The binder covers a patch of strands and adjoining loops on Alpha-related fimbriae minor subunit 1 from Yersinia, where valine, leucine, isoleucine and proline lie among polar and acidic residues. It is a 75-residue minibinder that meets this surface mainly through its last three strands. All structures and effects described here are a model's predictions, plausible but untested by experiment.

Target sequence: MMKKTLLSIMTMAVLASSTVAHSAVEEVSIPVEADVLPVVGIVDVTTGLPLTQVTKLVKDPASLEHAVTMGVVLLTNGHQKADVKIKNPLVLANATMGEELITKDITLAGKALTTQNTEFDAGDINIPQELTIVVEEMAGGAKVGTYTGNLELTVESKP

Starting binder: DSITIEVLPDGRVRVRFDDEDEWLVFEPNPDKPGVLIPQVTDSGYRVYVSFYRGDVYVIVEDPSGQFYFFVQPVN

Each variant is built on the best design so far, called the template. Replaced residues always belong to the binder.

## Positions 67 and 68

The first variant changes F to L at position 67 and Y to F at position 68, both in strand 7. F67 rests against target V39, L75, T76, N77 and N126, and Y68 against target L6. The pair is predicted to be very unfavorable for binding. The model finds no reliable placement for the binder. Leucine may be too small to substitute for the ring, although the lost hydroxyl could also matter.

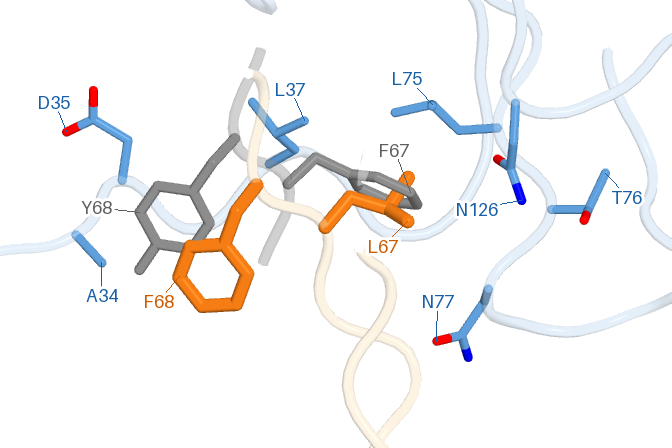
F to L at position 67 and Y to F at position 68, with old side chains gray, new ones orange, and target residues including L75, T76 and N126 blue. Here and below, any dashes link polar atoms that lie close in one sampled model; the description keeps to bonds found in a majority of the models.

## Positions 35 and 67

V to A at position 35 alters a loop residue touching target I127, while F to N at position 67 replaces the ring beside target L75. Per the model, this probably impairs recognition of the target. The binder shifts, A35 only grazes target I127, N67 retains only target L75, and binder E61 loses its hydrogen bond to target N77. Reduced nonpolar coverage is a likely cause.

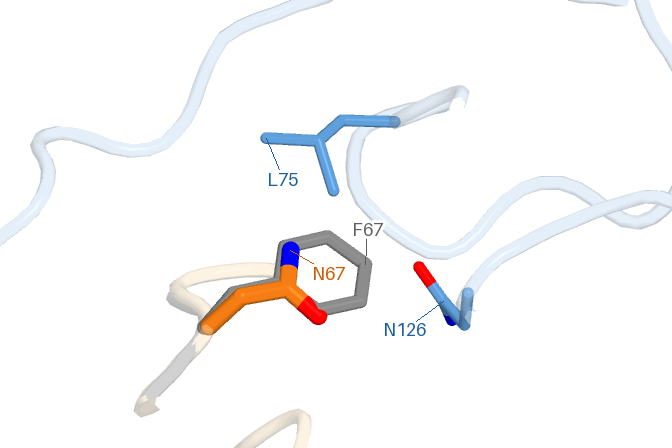
F to N at position 67 near target L75 and N126, with the old binder superimposed on the new pose.

## Positions 3 and 71

The replacements are I to L at position 3 and V to H at position 71, in strands 1 and 7. Neither original residue keeps steady contact with the target. It seems from the prediction that this variant binds more strongly than the template, and it becomes the new template.

The binder shifts, H71 lies against target T46 and hydrogen-bonds to its backbone, and binder F69 gains target V45. Histidine, longer than valine and able to form hydrogen bonds, probably extends the interface. Binder L3 makes no lasting contact, but an indirect contribution remains possible.

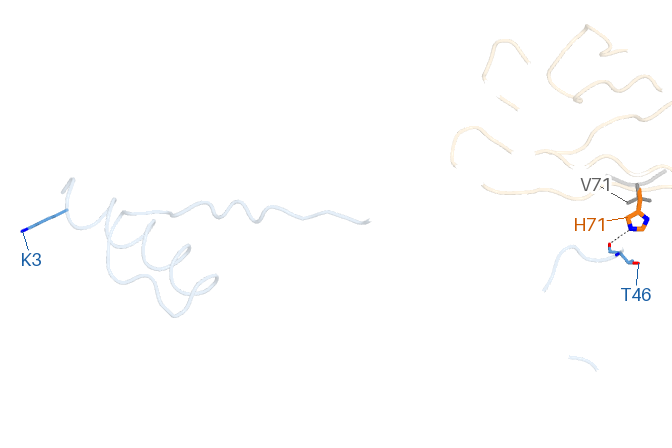
V to H at position 71, with target K3 and T46.

## Positions 53 and 69

R to F at position 53 accompanies F to M at position 69. Loop residue R53 forms a salt bridge with target E130, and F69, in strand 7, covers target V43, V45, G48, V73 and L75. The computed binding comparison gives a large advantage to the template. No dependable complex emerges, perhaps because phenylalanine cannot pair with an acid and flexible methionine fits the hydrophobic patch less well than a flat ring.

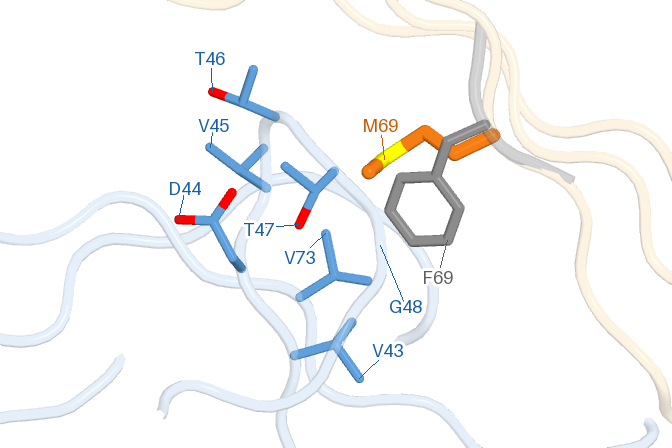
F to M at position 69 near target V43, V45 and V73, with the variant superimposed on the template's pose.

## Positions 59, 61 and 67

This variant combines I to L at position 59, E to M at position 61 and F to M at position 67. In strand 6, I59 touches target V73, and E61 hydrogen-bonds to target N77 and the G78 backbone; F67 also reaches N77. As far as predicted binding goes, the combination is strongly detrimental. The binder's placement becomes uncertain, plausibly because a hydrogen-bonding carboxylate and an aromatic ring disappear together.

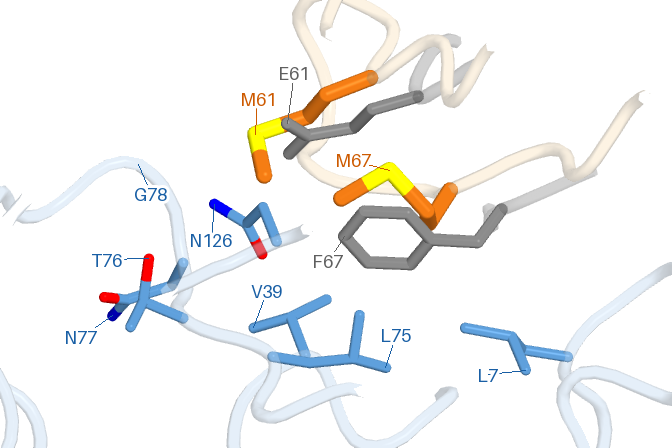
F to M at position 67 and E to M at position 61, near target L75, N77 and G78.

## Positions 46 and 64

R to Y at position 46 comes with S to Q at position 64. R46, in strand 5, rests on target G78, and loop residue S64 brushes target V36. These replacements are predicted to be roughly neutral for binding and are not carried forward. Both new residues keep the same contacts, suggesting some tolerance at these sites.

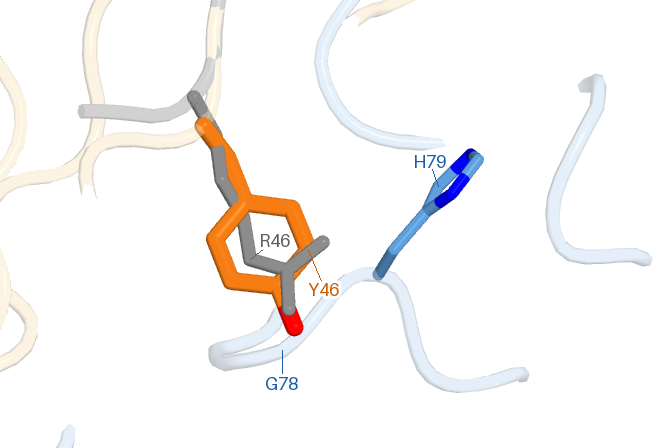
R to Y at position 46, beside target G78 and H79.

## Positions 67 and 69

F to Y at position 67 and F to R at position 69 alter the rings that share target L75. Per the model, they probably impair recognition severely. No convincing arrangement is found. Burying arginine's charge among nonpolar residues is likely costly, and the added hydroxyl may contribute.

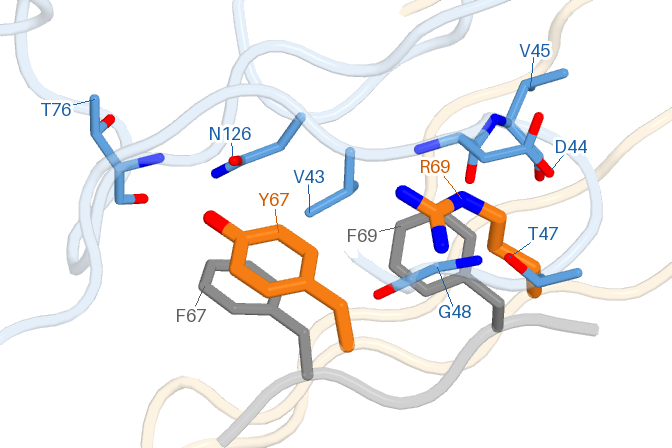
F to R at position 69 and F to Y at position 67 near target V43, V45 and T76, with the variant superimposed on the template's pose.

## Positions 3, 46 and 48

The replacements are L to V at position 3, R to L at position 46 and Y to D at position 48. L3 has no steady target partner, R46 touches target G78, and Y48, also in strand 5, contacts target H79 and hydrogen-bonds to target N126. This variant seems, in the model, to bind more strongly than the template, and all three replacements are carried forward.

L46 spans target G78 and H79, while D48 hydrogen-bonds to H79 and touches target I127. Binder P38 also meets H79, and binder K32 bonds to the backbone of target G123, although some packing elsewhere is lost. V3 still has no steady partner. A better fit around the target histidine, whose ring can donate a hydrogen bond to aspartate, may explain the gain, but no replacement is isolated.

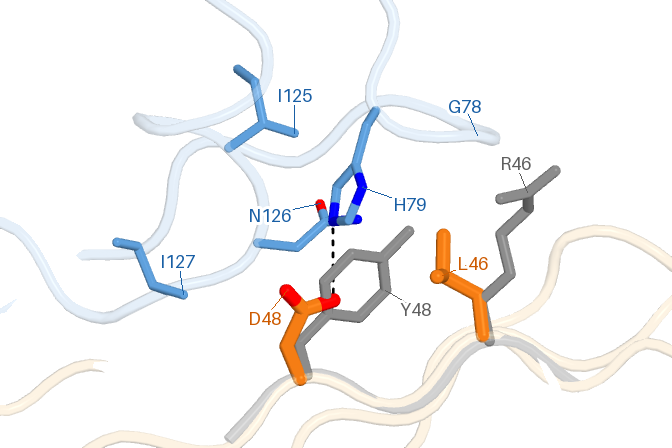
Y to D at position 48 and R to L at position 46, near target G78, H79 and I127.

## Positions 35, 50 and 61

V to W at position 35 joins S to L at position 50 and E to L at position 61. V35 contacts target I127, S50 in strand 5 skims target I127 and P128, and E61 bonds to target N77 and G78. For predicted binding, the advantage goes decisively to the template. The model cannot place the variant reliably; crowding near I127 and lost hydrogen bonds are both possible causes.

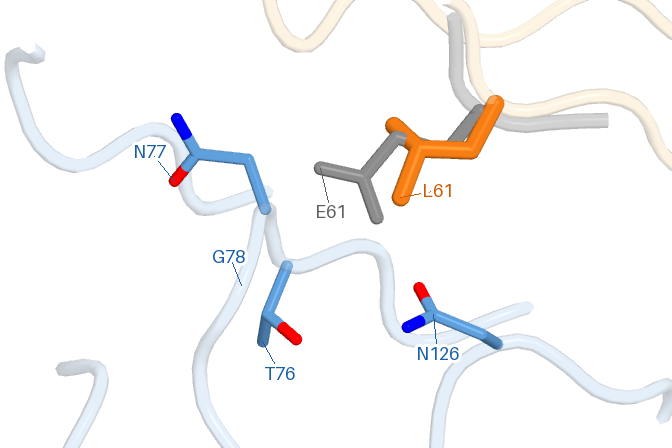
E to L at position 61, near target N77 and G78.

## Positions 48 and 71

D to H at position 48 and H to D at position 71 replace the hydrogen-bond partners of target H79 and the target T46 backbone, respectively. Where modelled binding is concerned, the swap is highly detrimental. H48 touches only target N126, D71 has no lasting contact, and binder K32 loses its bond to target G123. The missing hydrogen bonds probably account for the decline.

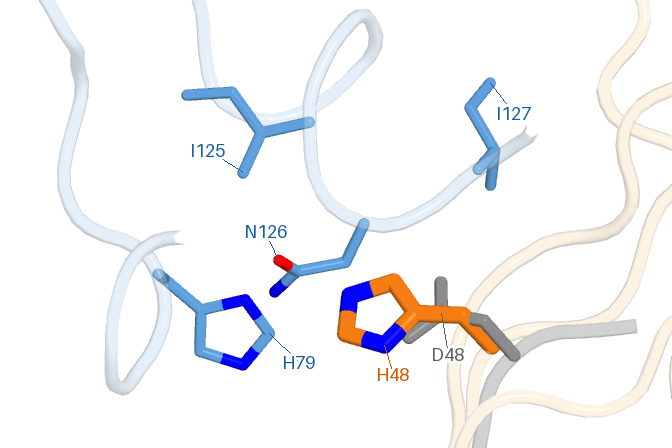
D to H at position 48, near target H79, N126 and I127.

## Positions 57 and 59

Strand 6 receives Y to W at position 57 and I to V at position 59. Y57 lies against target V45 and P128, and I59 against target V73. The pair is computed to be unfavorable for binding. W57 keeps the same partners, but V59 trades target V73 for N126, and binder Y52 loses target V45 and its hydrogen bond to target E130. The binder shifts, possibly to accommodate the changed side-chain volumes.

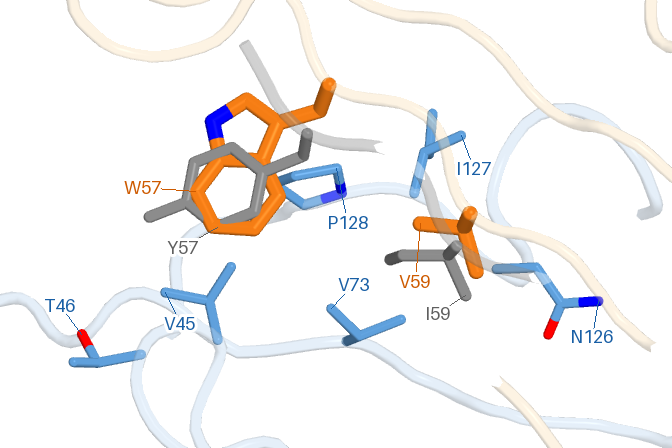
Y to W at position 57 and I to V at position 59, near target V45, V73, N126 and P128.

## Positions 35, 57 and 67

This variant has V to T at position 35, Y to L at position 57 and F to N at position 67. On the target, V35 touches I127, Y57 touches V45 and P128, and F67 covers the patch around L75. The model suggests greatly impaired recognition. T35 preserves its contact, but L57 keeps only target P128 and N67 only target L75. Smaller side chains apparently cannot span what the rings cover.

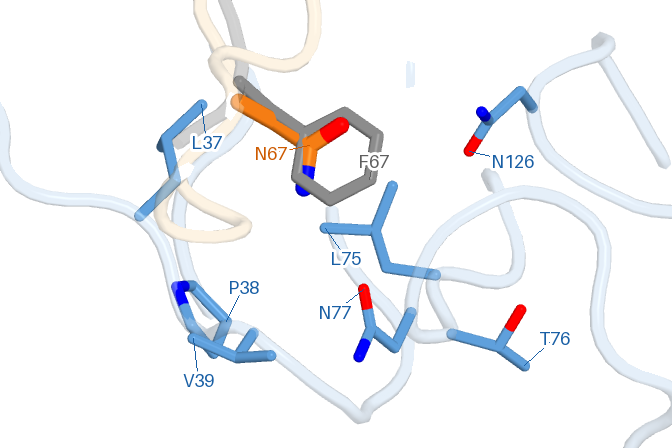
F to N at position 67, near target V39, L75, T76 and N126.

## Positions 50 and 52

S to L at position 50 is paired with Y to F at position 52. S50 grazes target I127 and P128, while Y52, in the same strand, contacts target V45, G71 and P128 and hydrogen-bonds to target E130. The variant appears to bind far less strongly than the template in the prediction. Its docking is unresolved. Phenylalanine lacks the hydrogen-bonding hydroxyl, but leucine's bulk could equally be responsible.

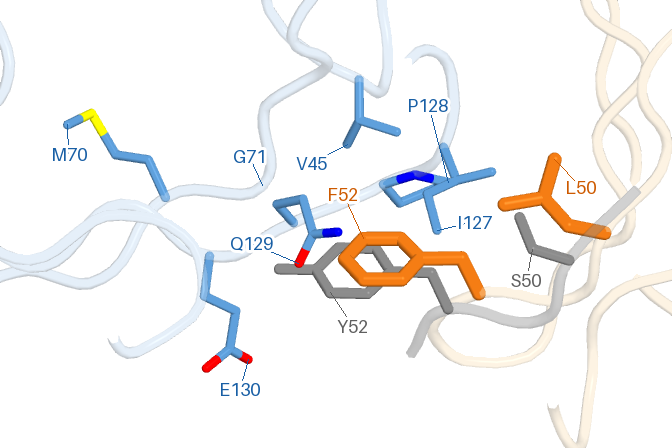
Y to F at position 52 and S to L at position 50, near target I127, P128 and E130.

## Positions 50 and 57

S to T at position 50 and Y to D at position 57 alter a light contact with target I127 and P128 and a firmer one with target V45 and P128. The template holds a wide advantage in predicted binding. Both new residues touch P128, but D57 misses V45, and binder H71 releases target T46. A short, charged side chain probably suits this nonpolar site poorly.

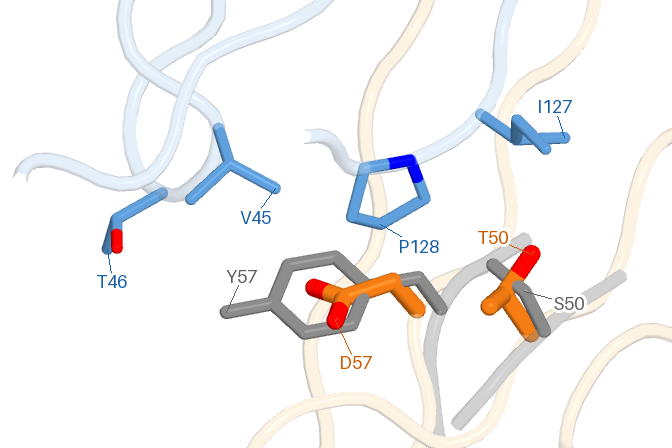
Y to D at position 57 and S to T at position 50, near target V45, T46 and P128.

## Positions 46, 52 and 61

The replacements are L to R at position 46, Y to L at position 52 and E to R at position 61. L46 touches target G78 and H79, Y52 bonds to target E130, and E61 to target N77 and G78. For binding, the set is expected to be very detrimental. No trustworthy pose results. Since earlier templates accommodate R46, the other two replacements are the likelier causes.

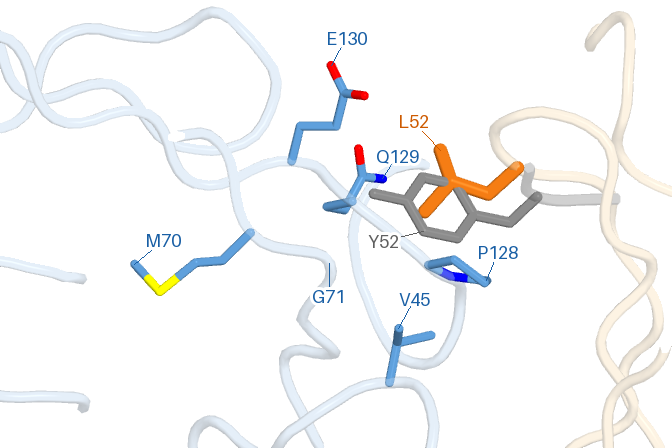
Y to L at position 52, near target V45, G71, P128 and E130.

## Positions 32 and 69

K to S at position 32 accompanies F to N at position 69. Loop residue K32 bonds to the target G123 backbone, and F69 covers target V43, G48, V73 and L75. The pair is predicted to be strongly unfavorable for binding. The complex is poorly defined, perhaps because serine lacks lysine's reach and asparagine offers little hydrophobic surface.

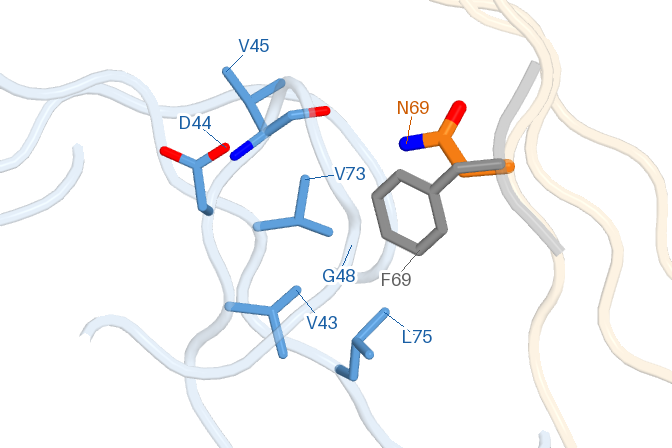
F to N at position 69 near target V43, V73 and L75, with the variant superimposed on the template's pose.

## What the predictions favor

The best design is the variant made at positions 3, 46 and 48. It differs from the start by V3, L46, D48 and H71, has a confidently modelled interface, and is predicted to bind far better.

Final binder: DSVTIEVLPDGRVRVRFDDEDEWLVFEPNPDKPGVLIPQVTDSGYLVDVSFYRGDVYVIVEDPSGQFYFFHQPVN

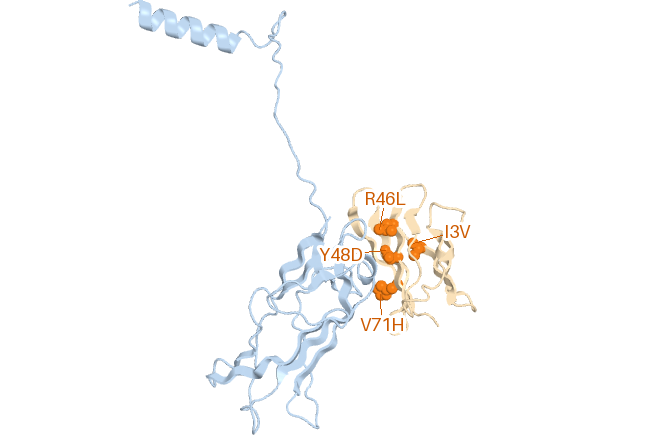
The final complex, with the target pale blue, the binder pale orange and side chains that differ from the start as orange spheres.

Because every variant combines replacements, preferences at single positions remain inferences. The predictions favor an aromatic and aliphatic center: binder F67, F69 and I59 over the target surface around V73 and L75, and binder Y52 and Y57 against target V45 and P128. Around it, they favor polar partners, with binder D48, E61, H71 and K32 meeting target H79, N77, T46 and G123, respectively, and binder Y52 and R53 engaging target E130. Binder V35 and L46 add modest nonpolar contacts with the target's loops.

The changes to avoid, according to the model, are shrinking the central rings or making them more polar, removing the surrounding hydrogen-bond partners and, more tentatively, adding bulk at binder position 50.